# Binder edits against a DUF4123 domain-containing protein

The target is a DUF4123 domain-containing protein from Pasteurellaceae, or possibly one domain of it.

Target sequence: MNNKCIKYGLFDAAIMPQVWFNLDSWELKYEPLYRGDHQQIAEAIPYLIELDSTCDMQAVLDLLTLDNYQSGLLIESSDSLSDIISRLAYFYHVRNEQGEPFLRRFFDLKFFNNFLYNLTSQNLQFLFGKDLVFYYLDKDKAFYHKISLPAKELRFERVDLNHFIKR

Starting minibinder: SKRERIAKILNDALVEIEKMNLSDKTKAVYKYIARRLLILAAEAPAANVKETVVKRAEQFVRIVPDPQVRRLAEELLKKIEGV

Modelled complex:
């Protein structure tokens, strides 16, 4: 069976309120990154959204990049939503040096490259799994960064958004 | 002052929304908007407070999907514009 690559987006409602406003109306499959009871903080946590289940992915992405709102982390993988969210949650729910629970915003675009570079080879391979690819909009908004792990080494490329939408 | 008038509009809106027969999510989205505008009204430079709050309110109106919340947010925006 050919495993089709699925398009996902990881978006933090804490900084992109349009995510939380629209989760129910989009009728898209999604999972909160936060593991545990999140009802009291639902408007302030990241969500992994299966973008392939919409017939108008461009319209969703346009809303998510409107004006003062940051774009999220786009993800392409043959793995399921539940597989990806559990791997991402491993990096989100961590402990500080004192052993206290801590939420690491590894997906924050200001720190994402440093996060990737500081992972052990084992954790990097775990994060990317079989075929995961990350995309995110450059600070200057001229292109998207495409990040993959061919031959167990990070590869950075510059691409257009259409590369993600159309593959 | 404009800051005080805007804050009164927003605080009144937070009181009135609790009385409305709307779903919990609808009220929560509206309250989120009003509270974020209150913070902005308190922090914006005095010379620009109205324009800054109006611009942010317009952004919120554009991203709200629920027609009820959108109308309420538009009414709120119009009140602030009248300051």
């Amino acid at each position: 069976m050919n495993n089709k690559c699925i398009k996902y987006g990881l978006f933090d409602a804490a900084i992109m309120p349009q995510v939380w406003f629209n989760l129910d109306s989009w009728e898209l499959k999604y999972e909160p990154l936060y593991r545990g009871d999140h009802q009291q903080i639902a408007e302030a946590i990241p969500y992994l959204i299966e973008l392939d289940s919409t017939c108008d992915m461009q319209a969703v992405l346009d809303l998510l990049t409107l004006d003062n709102y940051q774009s999220g982390l786009l993800i392409e993988s043959s793995d399921s939503l539940s597989d990806i969210i559990s791997r991402l949650a491993y990096f989100y729910h961590v402990r500080n040096e004192q052993g206290e629970p801590f939420l690491r915003r590894f997906f924050d675009l200001k720190f994402f490259n440093n996060f990737l570079y500081n992972l052990t080879s084992q954790n990097l391979q775990f994060l990317f799994g079989k075929d995961l690819v990350f995309y995110y909009l450059d600070k200057d908004k001229a292109f998207y960064h495409k990040i993959s792990l061919p031959a167990k080494e990070l590869r950075f490329e510059r691409v257009d958004l259409n590369h993600f939408i159309k593959r | 002052s404009k800051r005080e008038r805007i804050a009164k509009i927003l605080n009144d809106a937070l009181v009135e929304i609790e009385k409305m027969n709307l779903s919990d999510k609808t009220k929560a989205v509206y309250k989120y908007i009003a509270r974020r505008l209150l913070i902005l009204a308190a922090e914006a430079p005095a010379a620009n407070v109205k324009e800054t709050v109006v611009k942010r309110a317009e952004q919120f109106v554009r991203i709200v999907p629920d027609p009820q919340v959108r109308r309420l947010a538009e009414e709120l925006l119009k009140k602030i514009e009248g300051v």

All structures and effects on binding described here are computed, not measured.

## The loop after binder helix 3

Q: What does Pro65Val do in this loop?

A: It scores far above the starting design and becomes the incumbent, the best design so far, on which later candidates are built. Pro65 rests against target Phe21 and Asn22. Val65 lies against target Asn22 and Ser25, and its backbone hydrogen-bonds to Asn22. Removing proline's rigid ring may free the backbone to make that bond.

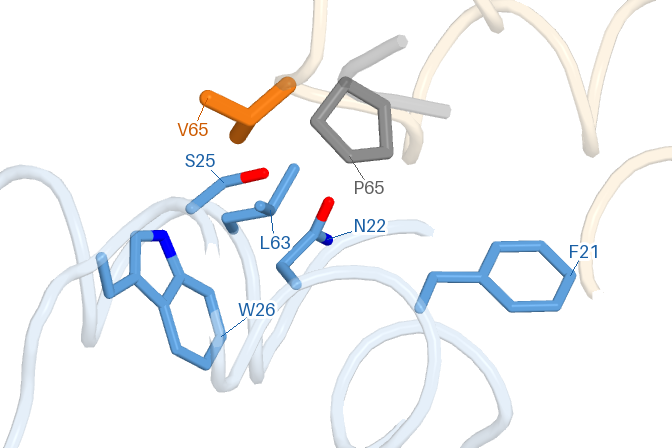
Pro65Val, with the old side chain in gray, the new one in orange, and target residues including Phe21, Asn22 and Ser25 in blue. Only one of the repeated predictions is pictured each time, with dashes for its possible hydrogen bonds; some don't hold up in repeat predictions, and the text doesn't count them.

Q: How does Val65Ser fare at the same position?

A: Computed binding goes down, so valine stays. Serine keeps the backbone hydrogen bond to target Asn22 and adds another through its side chain, but loses the packing against target Asn22 and Ser25. That packing appears to be worth more than the extra polar contact.

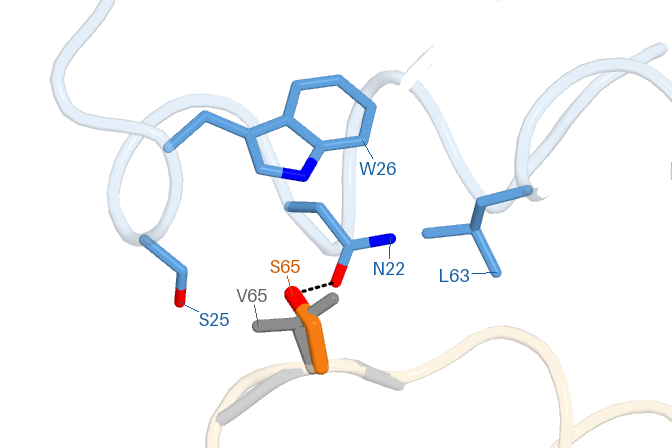
Val65Ser with target Asn22, Ser25 and Trp26.

## Binder helix 2, with helix 3 and the loop

Q: What happens with Ile33Arg/Asp66Ser, in helix 2 and the loop?

A: The candidate is far inferior by the score and is set aside. In the incumbent, Ile33 touches target Phe21, while Asp66 only grazes target Asn22 and Ser25. The edited binder cannot be placed reliably, so its contacts are unknown. A charge beside the phenyl ring is a plausible problem, but neither edit is tested alone.

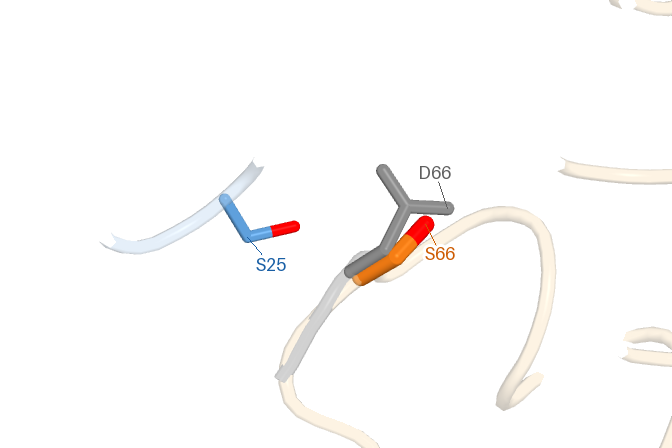
Asp66Ser with target Ser25.

Q: And Val29Gly/Asp66Lys, in the same two segments?

A: This pair is predicted to bind far worse, and its modelled position is uncertain. Binder Val29 sits against target Trp20 and Phe21. Glycine removes that side chain and tends to destabilize helices, which could explain the result, although the charge reversal at binder position 66 may contribute.

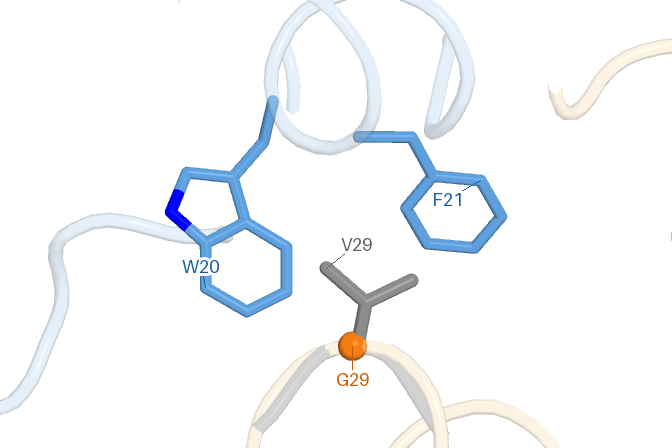
Val29Gly, overlaid on the earlier design's pose, with target Trp20 and Phe21.

Q: What is the effect of Tyr32Met in helix 2?

A: Computed binding goes down sharply. Tyr32 spans target Pro17, Trp20, Phe21 and Glu43, and methionine reaches all but Pro17. Binder Lys25 also loses its hydrogen bond and packing with target Trp20, settling against target Asp24. The broad aromatic ring may help seat this whole stretch of helix.

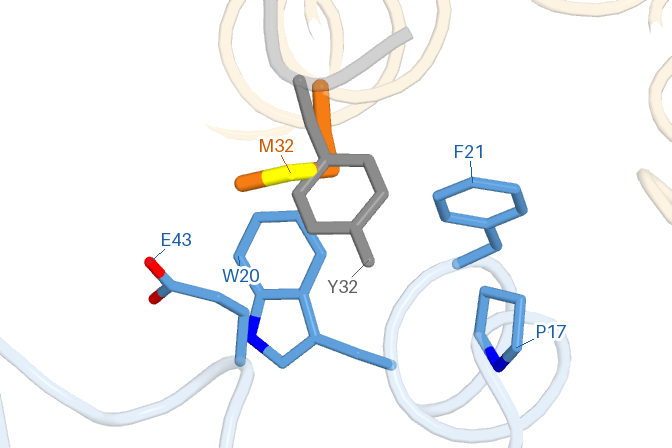
Tyr32Met with target Pro17, Trp20, Phe21 and Glu43.

Q: How does Lys25Arg/Gln59Lys, in helices 2 and 3, compare?

A: It scores far below the incumbent. Lys25 lies along target Trp20, hydrogen-bonds to its backbone and forms a salt bridge with target Asp24. Arginine keeps both polar links but loses the packing. Binder Lys59 gains a salt bridge to target Asp67, which Gln59 hardly reaches. The new bridge does not rescue the pair, and the cost cannot be assigned to either edit.

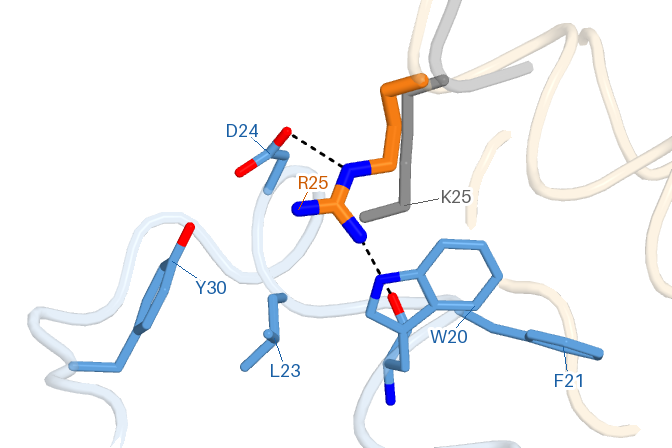
Lys25Arg with target Trp20, Phe21 and Asp24.

Q: What about Lys25Arg/Arg62Glu, in the same helices?

A: This candidate is also far inferior by the score. Here Arg25 preserves all of lysine's contacts. Binder Glu62 still touches target Leu66 but loses Arg62's salt bridge to target Asp67. Repulsion between the acids is a reasonable inference, though Lys25Arg is common to both pairs and may carry its own cost.

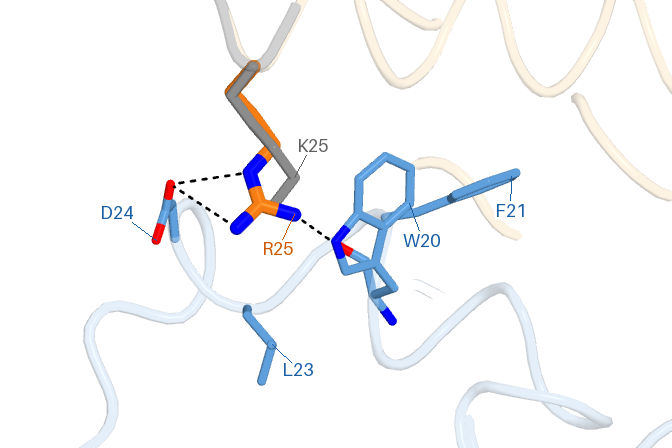
Lys25Arg with target Trp20, Leu23 and Asp24.

Q: What does Lys25Tyr do on its own?

A: Computed binding goes down steeply, and no dependable pose emerges. Tyrosine lacks the charge to replace lysine's salt bridge with target Asp24, and its ring may fit poorly beside target Trp20.

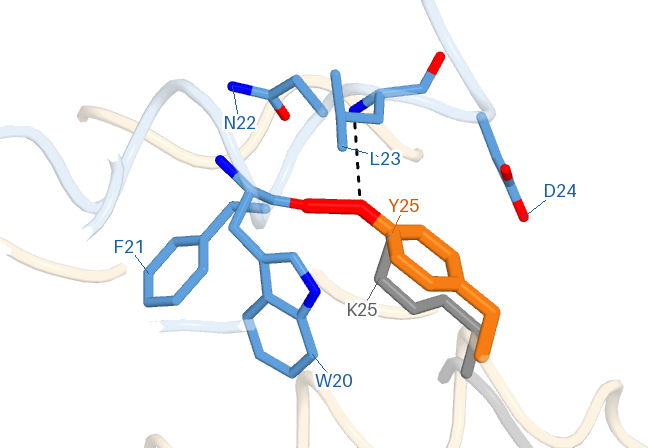
Lys25Tyr with target Trp20, Phe21 and Asp24.

Q: Where does Lys25Asn/Ile63Lys, in helices 2 and 3, rank?

A: It scores far below the incumbent, with a placement too uncertain to give contacts. Asparagine is short and neutral, so it cannot form the salt bridge to target Asp24. Lys63 brings a charge where isoleucine meets target Pro17, Gln18, Phe21 and Leu63, a mostly nonpolar patch. Either edit, or both, could be responsible.

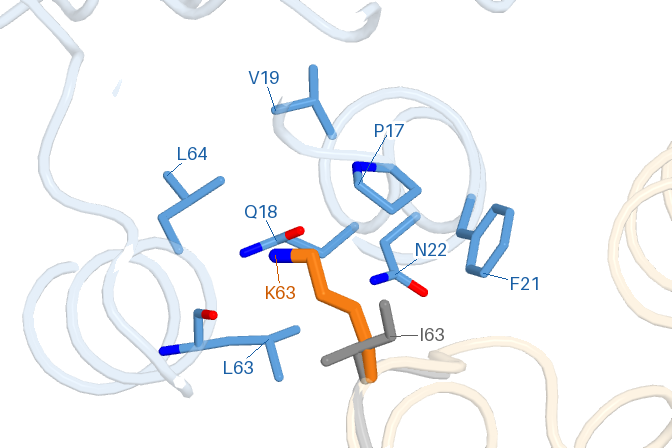
Ile63Lys, overlaid on the earlier design's pose, with target Pro17, Gln18, Phe21 and Leu63.

Q: What if Lys25Gly removes the side chain altogether?

A: The binder is predicted to bind far worse. Gly25 makes no lasting contact, giving up the links to target Trp20 and Asp24. This single edit supports a central role for lysine, although glycine may also loosen the helix.

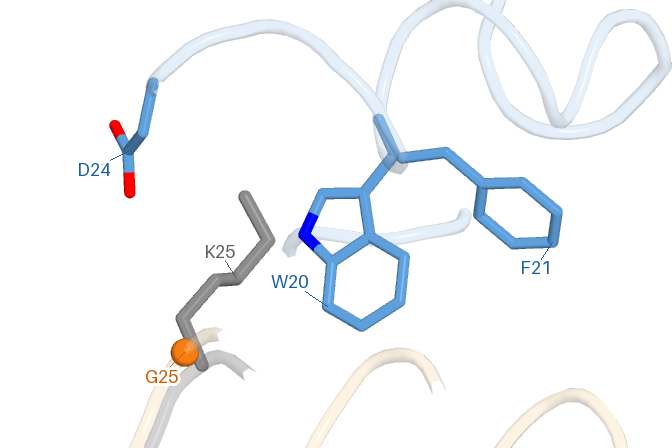
Lys25Gly with target Trp20, Phe21 and Asp24.

Q: How does Tyr32Trp/Val65His, in helix 2 and the loop, turn out?

A: It is inferior by the score. Trp32 touches the same target residues as tyrosine. His65 keeps its links to target Asn22, meets target Trp26 and hydrogen-bonds to target Ser25. Binder Ile63 and Asp66 also gain packing against target Leu66 and Ser25, respectively. These contacts do not explain the decline.

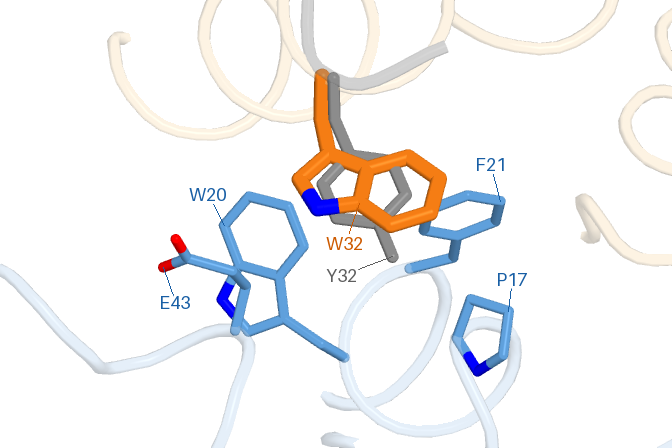
Tyr32Trp with target Pro17, Trp20, Phe21 and Glu43.

Q: What follows from Val29Ala in helix 2?

A: Computed binding goes down by a wide margin, and the complex cannot be modelled with confidence. Alanine suits helices, so the likelier cause is the loss of valine's branched bulk against target Trp20 and Phe21. The incumbent still carries only Pro65Val.

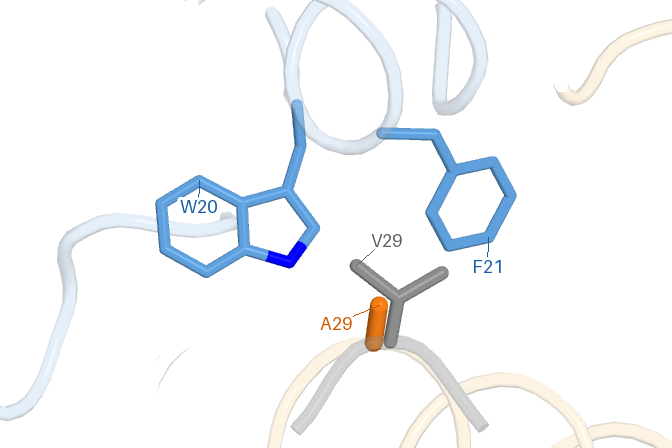
Val29Ala with target Trp20 and Phe21.

## The end of binder helix 3

Q: What does Ile63Glu/Val64Leu do where the helix meets the loop?

A: It scores about level with the incumbent and is not carried forward. Glu63 loses target Pro17 and Leu63, but retains target Gln18 and Phe21 and its own backbone hydrogen bond to target Asn22. Binder Leu64 touches Phe21 as valine does. Position 63 may tolerate some polarity, or the edits may offset each other.

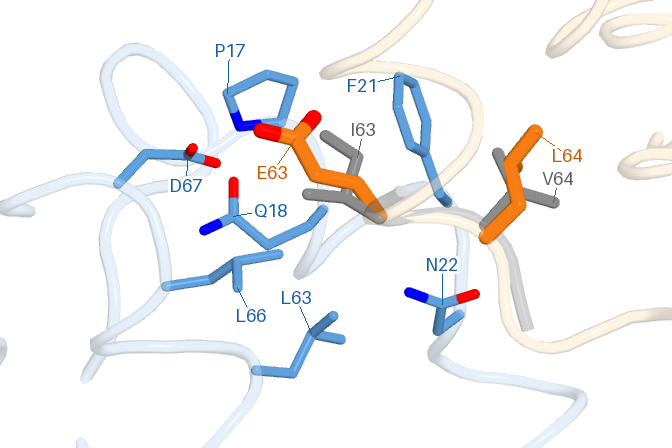
Ile63Glu/Val64Leu with target Pro17, Gln18, Phe21 and Asn22.

Q: How does Phe60Leu/Ile63Gln fare within helix 3?

A: It is predicted to bind worse. Leu60 still meets target Phe21. Gln63 loses target Pro17 and Leu63 while gaining a hydrogen bond to target Asp67. The previous candidate loses the same packing with little net effect, so the missing ring at binder position 60 is a suspect, though its effect is not isolated.

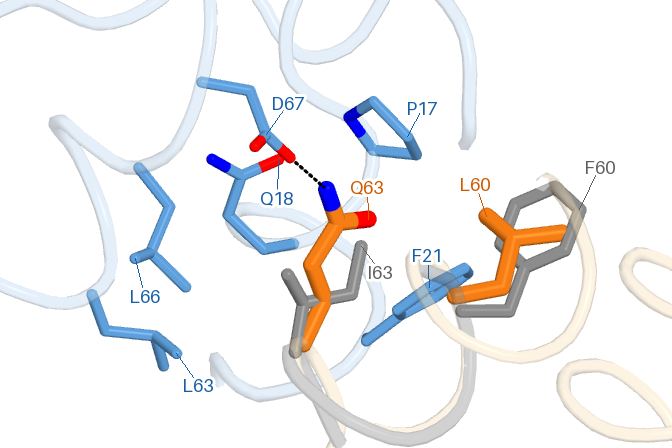
Phe60Leu/Ile63Gln with target Gln18, Phe21 and Asp67.

Q: And Phe60Tyr/Ile63Met at those positions?

A: The pair is superior by the score and joins Pro65Val in the new incumbent. Tyr60 keeps an aromatic ring against target Phe21. Met63 trades target Pro17 and Leu63 for target Tyr69 and preserves its other contacts. A ring combined with a flexible nonpolar chain may fit this surface well, but the two edits cannot be credited separately.

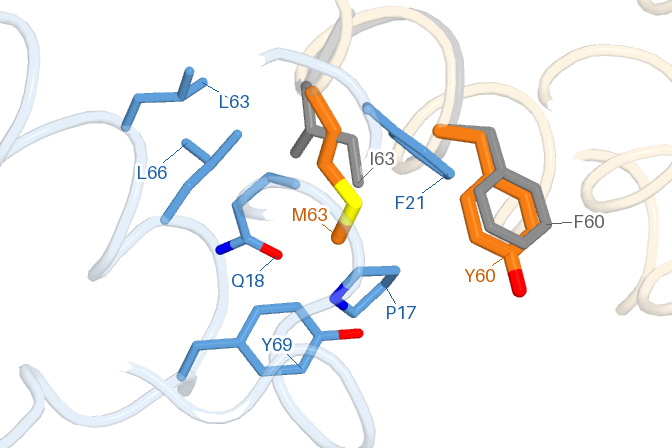
Phe60Tyr/Ile63Met with target Gln18, Phe21 and Tyr69.

## Binder helices 2 and 4

Q: What happens with Ala28Leu/Val69Arg, one edit in each helix?

A: Computed binding goes up, and both edits enter the incumbent. Leu28 offers target Trp20 a larger nonpolar side chain than alanine. Binder Val69 has no consistent partner, whereas Arg69 hydrogen-bonds to the backbone of target Phe21 and forms a salt bridge with target Asp24. Either edit or both may drive the gain, which comes even though binder Met63 loses touch with target Tyr69.

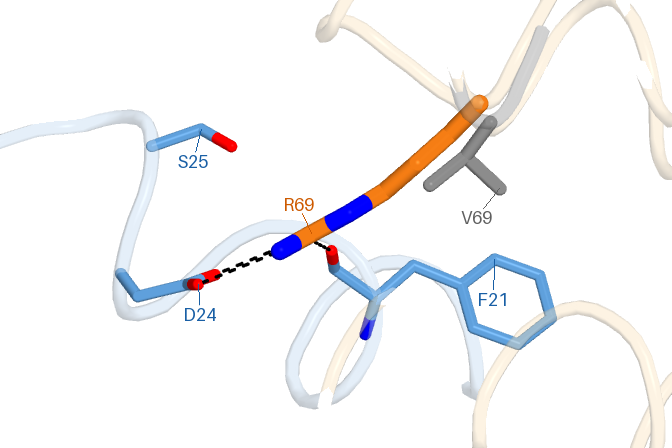
Val69Arg with target Phe21, Asp24 and Ser25.

Q: How does Leu28Phe/Val29Glu in helix 2 compare?

A: It scores far below the incumbent. Phe28 touches target Trp20 and Glu43, but binder Tyr32 loses both, and Glu29 keeps only target Phe21. New packing of binder Lys25 against target Asp24, and of binder Met63 against target Leu66, does not compensate. Phenylalanine may crowd Tyr32, and glutamate probably suits the target's aromatic pair poorly.

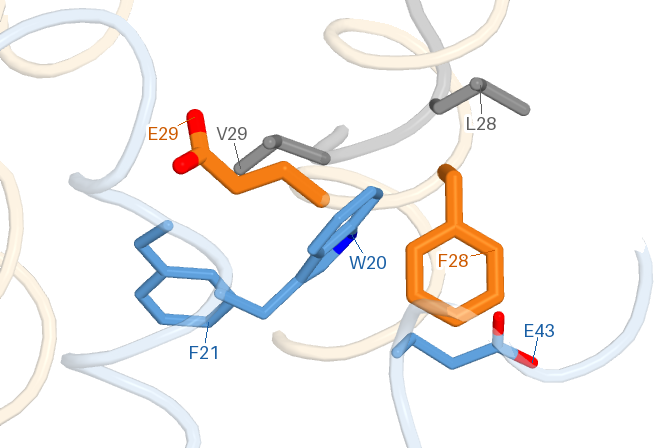
Leu28Phe/Val29Glu with target Trp20, Phe21 and Glu43.

## The whole interface

The best design carries Ala28Leu/Phe60Tyr/Ile63Met/Pro65Val/Val69Arg. It is predicted to bind far better than the start, with a confidently modelled interface.

Final sequence: SKRERIAKILNDALVEIEKMNLSDKTKLVYKYIARRLLILAAEAPAANVKETVVKRAEQYVRMVVDPQRRRLAEELLKKIEGV

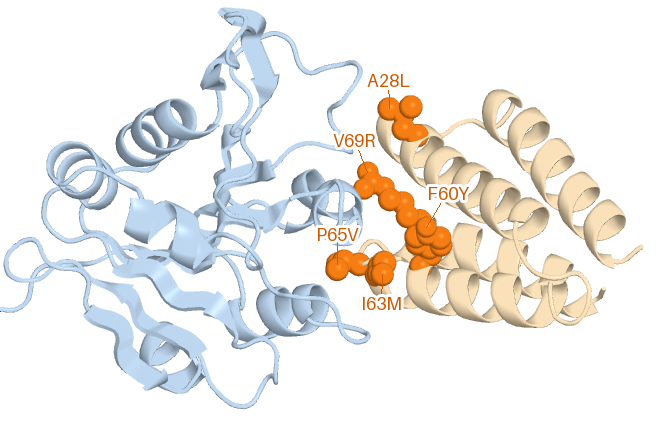
The final complex, with the target in pale blue, the binder in pale orange and the side chains that differ from the start as orange spheres.

The predictions favor a binder that covers target Trp20 and Phe21 with nonpolar and aromatic side chains. Val29 and Tyr32 have the clearest support, joined by Leu28, Ile33, Tyr60, Met63 and Val64. Around this core they favor positive charges, with binder Lys25 and Arg69 facing target Asp24 and binder Arg62 facing target Asp67. In the loop, Val65 offers target Asn22 both packing and a backbone hydrogen bond.

They argue against replacing binder Lys25, shrinking Val29, exchanging Tyr32 for methionine, or using proline or serine at position 65. Charges at binder positions 29 and 33 and an acid at 62 also look unfavorable, though that evidence comes only from paired edits.